Fitting a nanobody to a YopX domain protein

The binder covers a patch of strands, loops and bordering helices on a Listeria YopX protein domain-containing protein, where aromatic rings lie among polar and charged groups. All structures and shifts in binding described here come from computation, not measurement.

Target: MIRINDLWNREELLIKNGIHFSDGSGVEVEISYYPVPDIKKGHYFSFLDVYKEDQENMTKIDVFKEIKLSNGFYCCVGEGSYGSEGFVAYLDERKNLLWVLYSETSNPFVNIMEECEGIVVAESSANFKIRLDVNKPTSLILK

Starting nanobody: QVQLVESGGGLVQPGRSLRLSCAASGYSGIYYYMAWYRQAPGKQRELVASIHIFDPPEYADSVKGRFTISRDNGKNTVYLQMNSLKPEDTAVYYCNVGFTDYWGQGTQVTVSS

Here is the predicted structure of the unmutated complex.
């Protein structure tokens, strides 16, 4: 059975807007910044169901920045291979993926910092920022 | 590999209670999504209750108010408290984690006088 971490280790992600969790669950998330910035959460989804529907619907990713957090874990940000894609990933102390926020429309995330313990701010090349709690990434908001 | 072991089923009279447990092993990461399904003879497997670590539990209409799903944050264990059991609840109960294809043998629940 293929897992999201297998794709991550190959520098690939499924093209599915949302937060993809390492257990194979996901939450749909839509990021828009025109005419005004907005984040909408949707339904849960299954990594396996999305993968089985279209095994070719993947993007190759590039990491632009990685930081080590105060808890010893890591965050990284970057882009996909198709235009306006961006991602924010959270990794454990051995750099195994815990979750990744992927968006077809955010544009690349080019910077990330830890604002305070467990709270990160990621900056899109489209000049908006996302703030989130790494232990509850569904808490994400526009900053 | 992920293994799921369901327990706590049995034969009970209508109106009684059972508590099911499911232990997940073989995965060292975090289980964000956990759920209970059931399959009665001649029917398809159906979702009974689910819980995502960040959201309130969700329930099938047929069990709302009678069943409660919970999880142990310190263990990879999900529970189903089943109160006011009815003959219609008779089924093999299965747990699932992360929407995976891994299934255990299940635990039989039989509600009969």
């Amino acid at each position: 059975m293929i897992r999201i971490n297998d794709l991550w280790n190959r520098e690939e992600l499924l093209i599915k807007n949302g937060i993809h969790f390492s257990d194979g669950s996901g939450v749909e998330v839509e990021i828009s910044y025109y005419p005004v910035p907005d984040i909408k959460k949707g339904h849960y989804f299954s990594f396996l169901d999305v993968y089985k529907e279209d095994q070719e619907n993947m993007t190759k990713i590039d990491v632009f920045k990685e930081i080590k957090l105060s808890n010893g874990f890591y965050c990284c940000v970057g882009e996909g291979s198709y235009g306006s894609e961006g991602f924010v990933a959270y990794l454990d102390e051995r750099k195994n993926l815990l979750w990744v926020l992927y968006s077809e429309t955010s544009n690349p995330f080019v910077n990330i910092m830890e604002e305070c313990e467990g709270i990160v701010v990621a900056e899109s090349s489209a000049n908006f920022k996302i703030r989130l709690d790494v232990n509850k990434p569904t808490s994400l908001i526009l900053k | 590999q992920v293994q799921l072991v369901e327990s706590g089923g049995g034969l009970v009279q209508p109106g009684r209670s059972l508590r099911l447990s499911c232990a997940a092993s073989g995965y060292s990461g975090i289980y964000y999504y956990m759920a209970w399904y059931r399959q009665a003879p001649g029917k398809q497997r159906e979702l009974v209750a689910s819980i995502h670590i960040f959201d309130p539990p969700e329930y099938a209409d047929s069990v709302k108010g009678r069943f409660t799903i919970s999880r142990d944050n310190g263990k990879n264990t999900v529970y189903l408290q089943m109160n006011s059991l009815k003959p219609e609840d008779t089924a093999v109960y299965y747990c699932n984690v992360g929407f995976t294809d891994y299934w255990g043998q299940g635990t039989q629940v039989t509600v009969s006088s």

Numbering runs sequentially along each chain, with no antibody scheme. Every change is to the binder, whose binding loops are CDR1, CDR2 and CDR3. Each design is compared with the parent, the best so far.

Design 1 makes Y27F, Y31R, G98R and Y102G. In CDR1, Y27 hydrogen-bonds to target S22 and rests on D23, which Y31 grazes. In CDR3, G98 skims target D23 to S25, and Y102 touches target M1. Does this set strengthen, weaken or preserve binding?

Prediction: It weakens binding greatly. No reliable bound arrangement emerges, so contacts cannot explain the loss, though arginine may crowd the space glycine leaves.

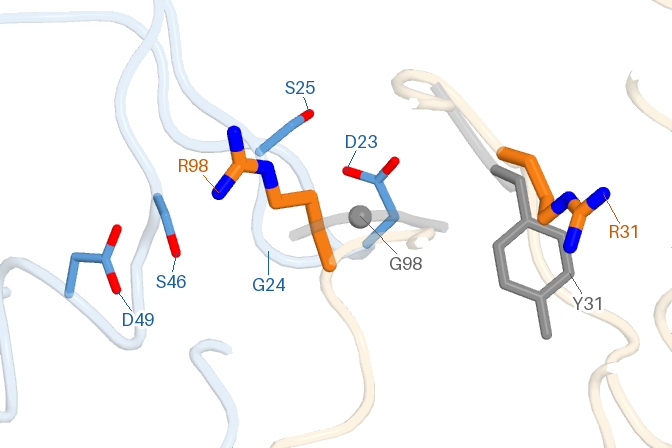
G98R and Y31R near target D23, G24 and S25, with old side chains gray, new ones orange and target residues blue. Only one of the repeated predictions is pictured each time, with dashes for its possible hydrogen bonds; the description keeps to bonds found in a majority of the models.

Design 2 combines Y27S, F54N, G98T and F99T. Besides the Y27 and G98 contacts, this involves F54 in CDR2, against target F21 and N135 to P137, and F99 in CDR3, against target S25 and Y44 to S46. Would you expect it to help engagement?

Prediction: No, it should hinder it severely. The binder's placement is uncertain, but removing three rings plausibly costs much packing.

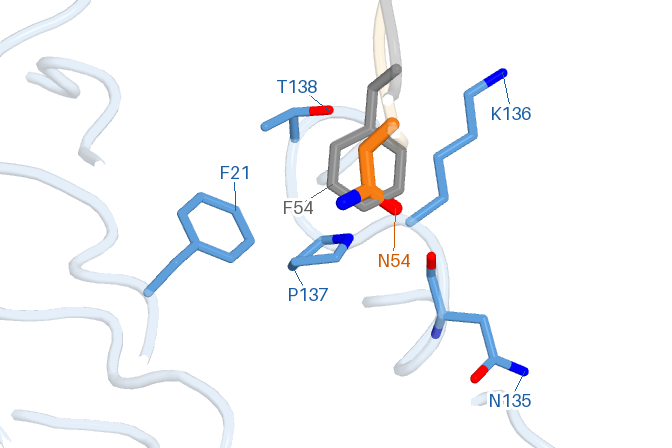
F54N beside target F21, N135, K136 and P137.

Design 3 carries I30T, Y31L, Y32L and F54Y. I30 and Y31 brush target D23, Y32 lies against target F21 and D23, and F54 also meets F21. Does it bind better or worse than the parent?

Prediction: Far worse. Without a dependable structure, the loss cannot be traced to any one change.

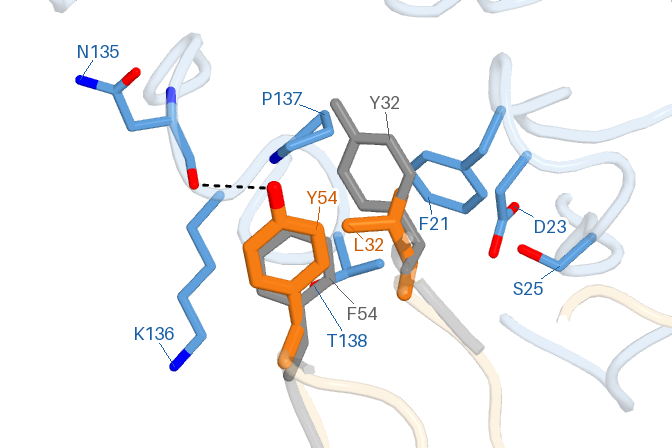
F54Y and Y32L with target F21, D23 and P137.

Design 4 brings Y27H, Y32W, Y33K and F54L. All four original rings touch the target, with Y33 leaning on target S25 while its backbone hydrogen-bonds to D23. Is this helpful, harmful or neutral?

Prediction: Very harmful. No trustworthy complex results, perhaps because so many aromatic contacts are disturbed together.

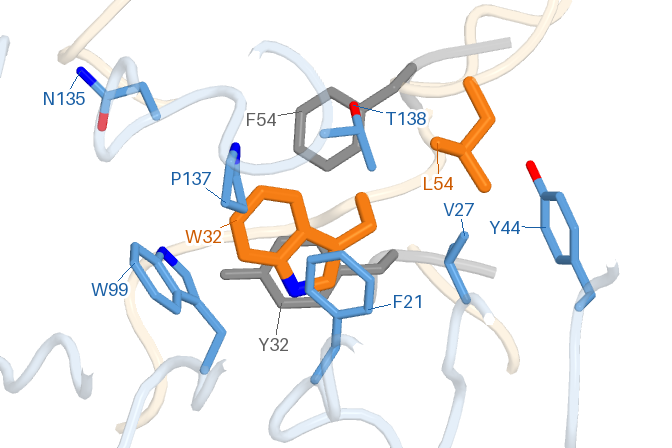
Y32W and F54L among target F21, W99 and P137.

Design 5 makes Y32W, Y33I, F99L and Y102L. The two CDR1 tyrosines cover target F21, D23 and S25, while F99 spans target S25 and Y44 to S46, and Y102 meets M1. Does the association weaken or strengthen?

Prediction: It weakens. W32 reaches target S22, L98 and W99, I33 adds target Y44, and the L99 backbone bonds to target S46. However, L102 leaves M1, and Y27 loses a hydrogen bond to S22. The added contacts apparently fail to repay what is lost.

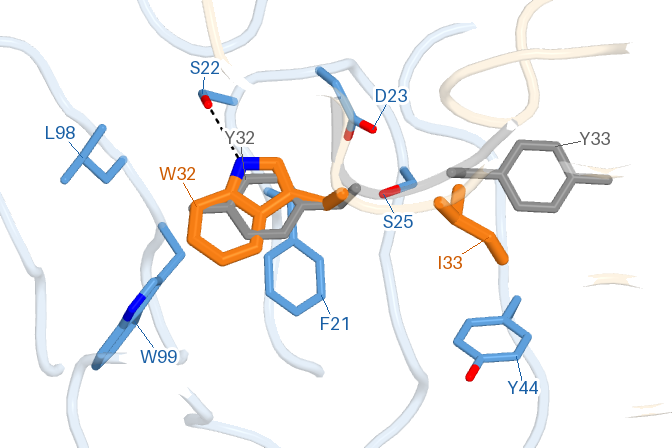
Y32W and Y33I with target F21, D23, Y44 and W99.

Design 6 introduces Y31E, Y33P, D55E and G98S. Y31 and G98 make only glancing contact, the Y33 backbone bonds to target D23, and D55 in CDR2 hydrogen-bonds to target Y44. What is your estimate: stronger, weaker or preserved binding?

Prediction: Much weaker, with no settled placement. Proline has no backbone NH to donate, so it may break the bond to D23.

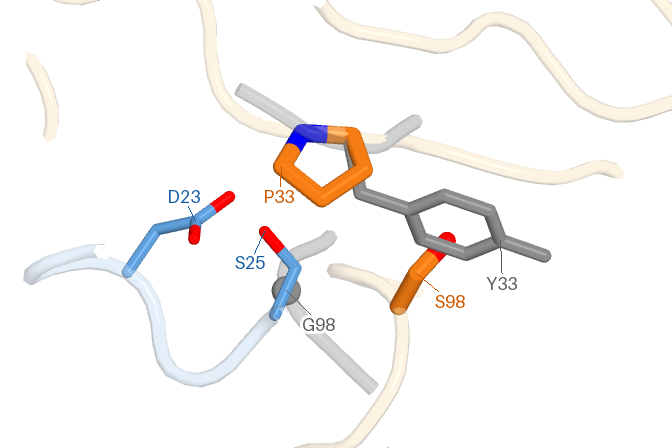
Y33P and G98S laid onto the parent's pose, near target D23 and S25.

Design 7 pairs Y32H with H52L. Y32 rests on target F21 and D23, and H52 in CDR2 on target F21 and Y44. Should this help the binder engage?

Prediction: No, it should hinder engagement. H32 keeps F21 and its backbone bond but stops packing against D23, while L52 adds target V27. Despite some gains elsewhere, F54 slips off target F21 and P137, which may explain the decline.

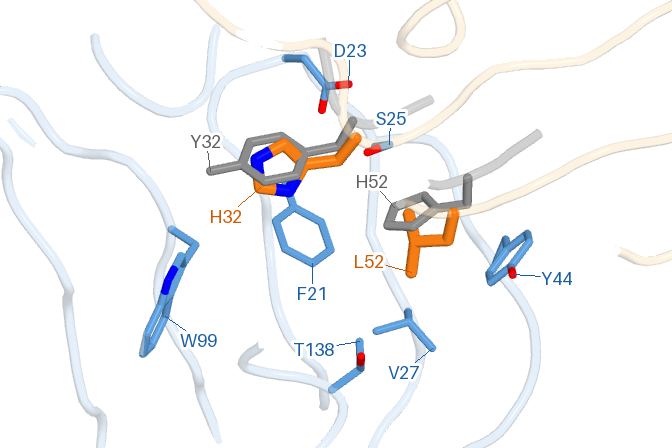
Y32H and H52L near target F21, D23, V27 and Y44.

Design 8 makes I30E and D55L. I30 skims target S22 and D23, and D55 both touches and hydrogen-bonds to target Y44. If you ordered this variant, would you expect better or worse binding?

Prediction: Worse. L55 lies against target V27 and Y44, but Y27 loses both hydrogen bonds to target S22. Placing E30 near the similarly negative target D23 may unsettle CDR1.

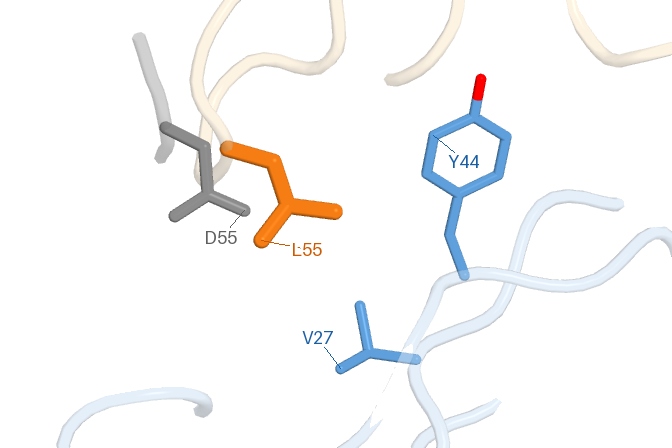
D55L beside target V27 and Y44.

Design 9 carries I53L and T100S. I53 in CDR2 has no lasting target contact, and T100 in CDR3 touches target M1. How would you rate the pair: helps, hurts or neutral?

Prediction: It helps. Neither new residue holds a steady contact. Elsewhere, D55 gains a hydrogen bond to target T138 and F54 leaves target F21, so the benefit may be an indirect loop adjustment. Both changes carry forward into the new parent.

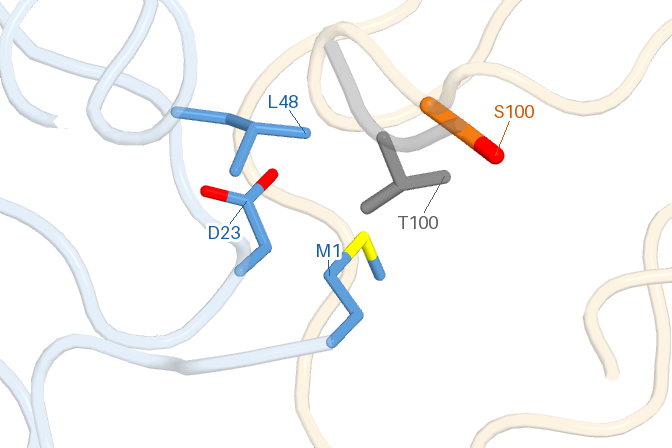
T100S with target M1, D23 and L48.

Design 10 combines Y32A, D55V, P57T and F99L. Y32 covers target F21 and D23. D55 now forms a salt bridge with target K41 and hydrogen bonds with Y44 and T138. P57 in CDR2 has no stable contact, and F99 spans target S25 and Y44 to S46. Does this weaken or strengthen the association?

Prediction: It strengthens it greatly. A32 keeps the backbone bond to D23, V55 nestles against target F21, Y44 and T138, and T57 stays unengaged. L99 touches S25 and Y44 and adds a backbone bond to S46. F54 regains F21 and reaches target W99, though it leaves K136 and Y27 loses contacts. A smaller residue 32 and a nonpolar 55 may let CDR2 settle onto the target's rings, but no change is tested alone. All four pass to the new parent.

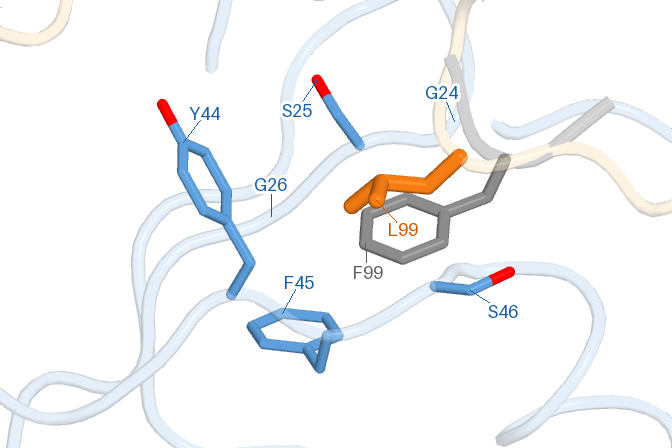
F99L against target S25, Y44, F45 and S46.

Design 11 makes F54I and E58D in CDR2. F54 sits among target F21, W99, N135 and P137, while E58 grazes target Y44. Would you estimate that binding rises, falls or holds?

Prediction: It falls sharply, leaving no reliable pose. Branched isoleucine probably cannot fill the space of a flat ring, although E58D may contribute.

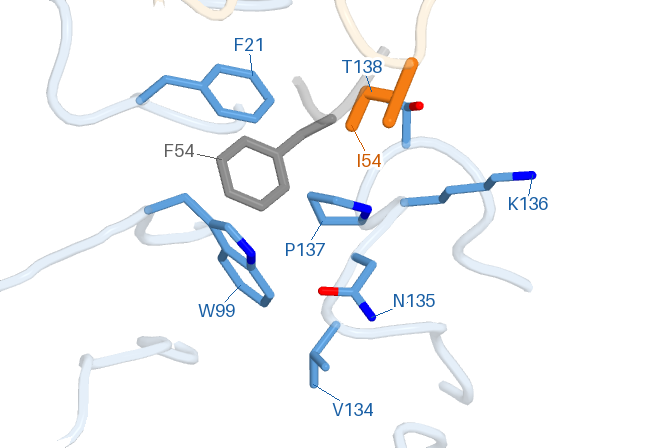
F54I among target F21, W99, N135 and P137.

Design 12 pairs A32K with Y33W. Both parent residues bond to target D23 through their backbones, and Y33 also rests on target S25 and Y44. Would you expect this to aid engagement?

Prediction: No, it should hinder it badly. W33 keeps the tyrosine's contacts and K32 lies against target F21 and D23, but F54 loses target W99 and V55 loses F21. The long lysine may push CDR2 off this aromatic patch.

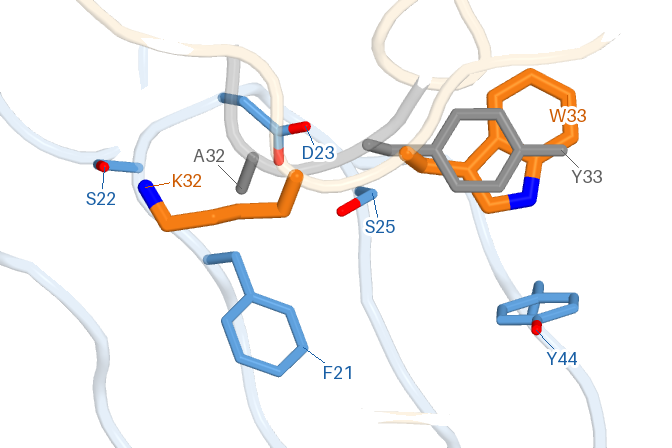
Y33W and A32K near target F21, D23, S25 and Y44.

Design 13 brings Y33N and V55N. Y33 covers target S25 and Y44, and V55 meets target F21, Y44 and T138. Is binding better or worse than the parent's?

Prediction: Far worse. The new contacts are unknown, but polar asparagines seem poor replacements for side chains that shelter aromatic surface from water.

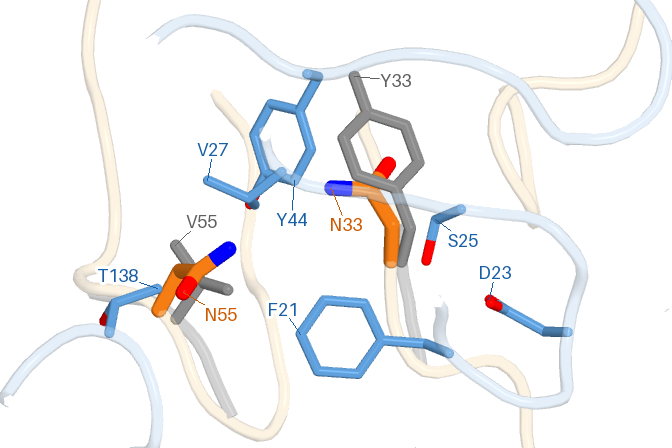
V55N and Y33N laid onto the parent's pose, by target F21, S25, Y44 and T138.

Design 14 joins Y33N with L99Y. Y33 and L99 both lean on target S25 and Y44. Does the pair help, hurt or do neither?

Prediction: It hurts a great deal, and no convincing complex forms. Y33N is a suspect, being shared with the previous design, but tyrosine may also fit poorly at 99.

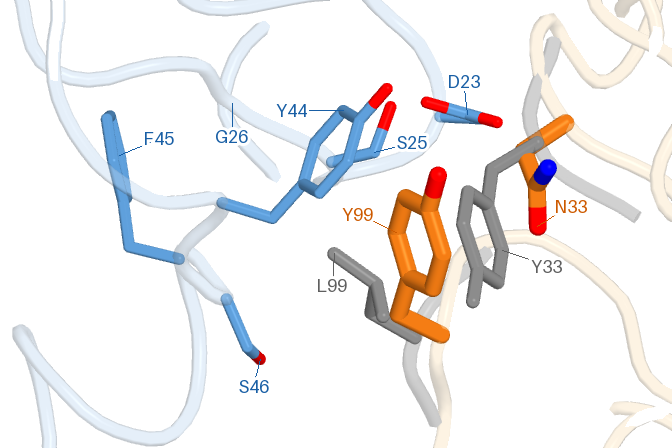
L99Y and Y33N with target S25, Y44 and S46.

Design 15 makes Y27R and S50Y. In this parent Y27 rests on target R3, and S50 in CDR2 just reaches target Y44. Is the association weakened or strengthened?

Prediction: Greatly weakened. R27 still touches R3, bringing two positive charges together. Y50 presses on Y44, while V55 loses target T138. Repulsion and crowding could both contribute.

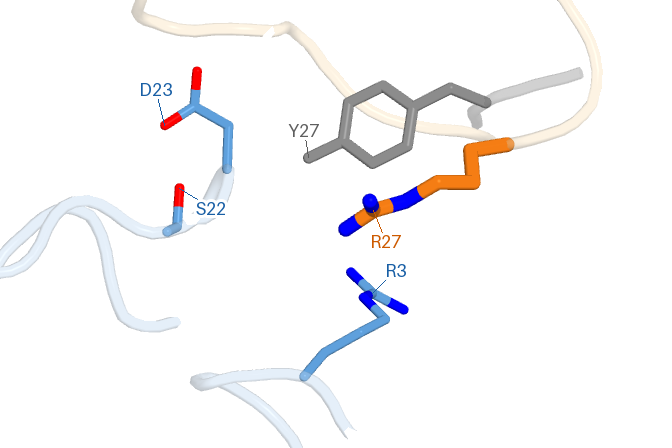
Y27R beside target R3, S22 and D23.

Design 16 combines Y27R with E58S, replacing the ring on target R3 and the glutamate that brushes target Y44. By your estimate, is binding strengthened, weakened or preserved?

Prediction: Weakened by a wide margin. R27 contacts target R3 and D23, and S58 makes no lasting contact. Both Y27R designs put like charges close together, which points to repulsion without proving it.

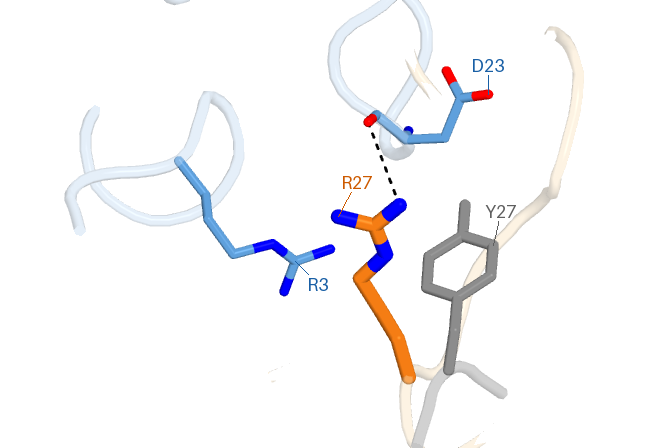
Y27R near target R3 and D23, with the parent laid onto the new pose.

The best overall is design 10, predicted to bind far better than the start, with a confidently modelled interface. It carries Y32A, I53L, D55V, P57T, F99L and T100S.

Final nanobody: QVQLVESGGGLVQPGRSLRLSCAASGYSGIYAYMAWYRQAPGKQRELVASIHLFVPTEYADSVKGRFTISRDNGKNTVYLQMNSLKPEDTAVYYCNVGLSDYWGQGTQVTVSS

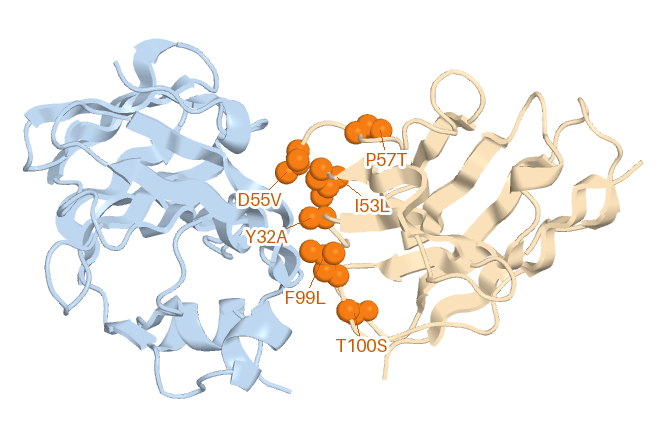
The whole final complex, with the target pale blue, the binder pale orange and side chains that differ from the start as orange spheres.

Because changes always come in groups, preferences at single positions are inferences. The predictions favor covering target F21, Y44 and W99 with CDR2: histidine at 52, which also hydrogen-bonds to target S25, phenylalanine at 54 and a compact nonpolar valine at 55. In CDR1 they favor a small residue at 32 and tyrosine at 33, both bonding to target D23 through the backbone, and an uncharged ring at 27 against target R3. In CDR3, leucine at 99 suits the strand surface in this combination, and aspartate at 101, never varied, supplies a salt bridge to target K52.

The predictions argue against replacing binder F54 or Y33, enlarging G98, putting a long side chain at 32 or a polar one at 55 once CDR2 is seated, and placing a positive charge beside target R3.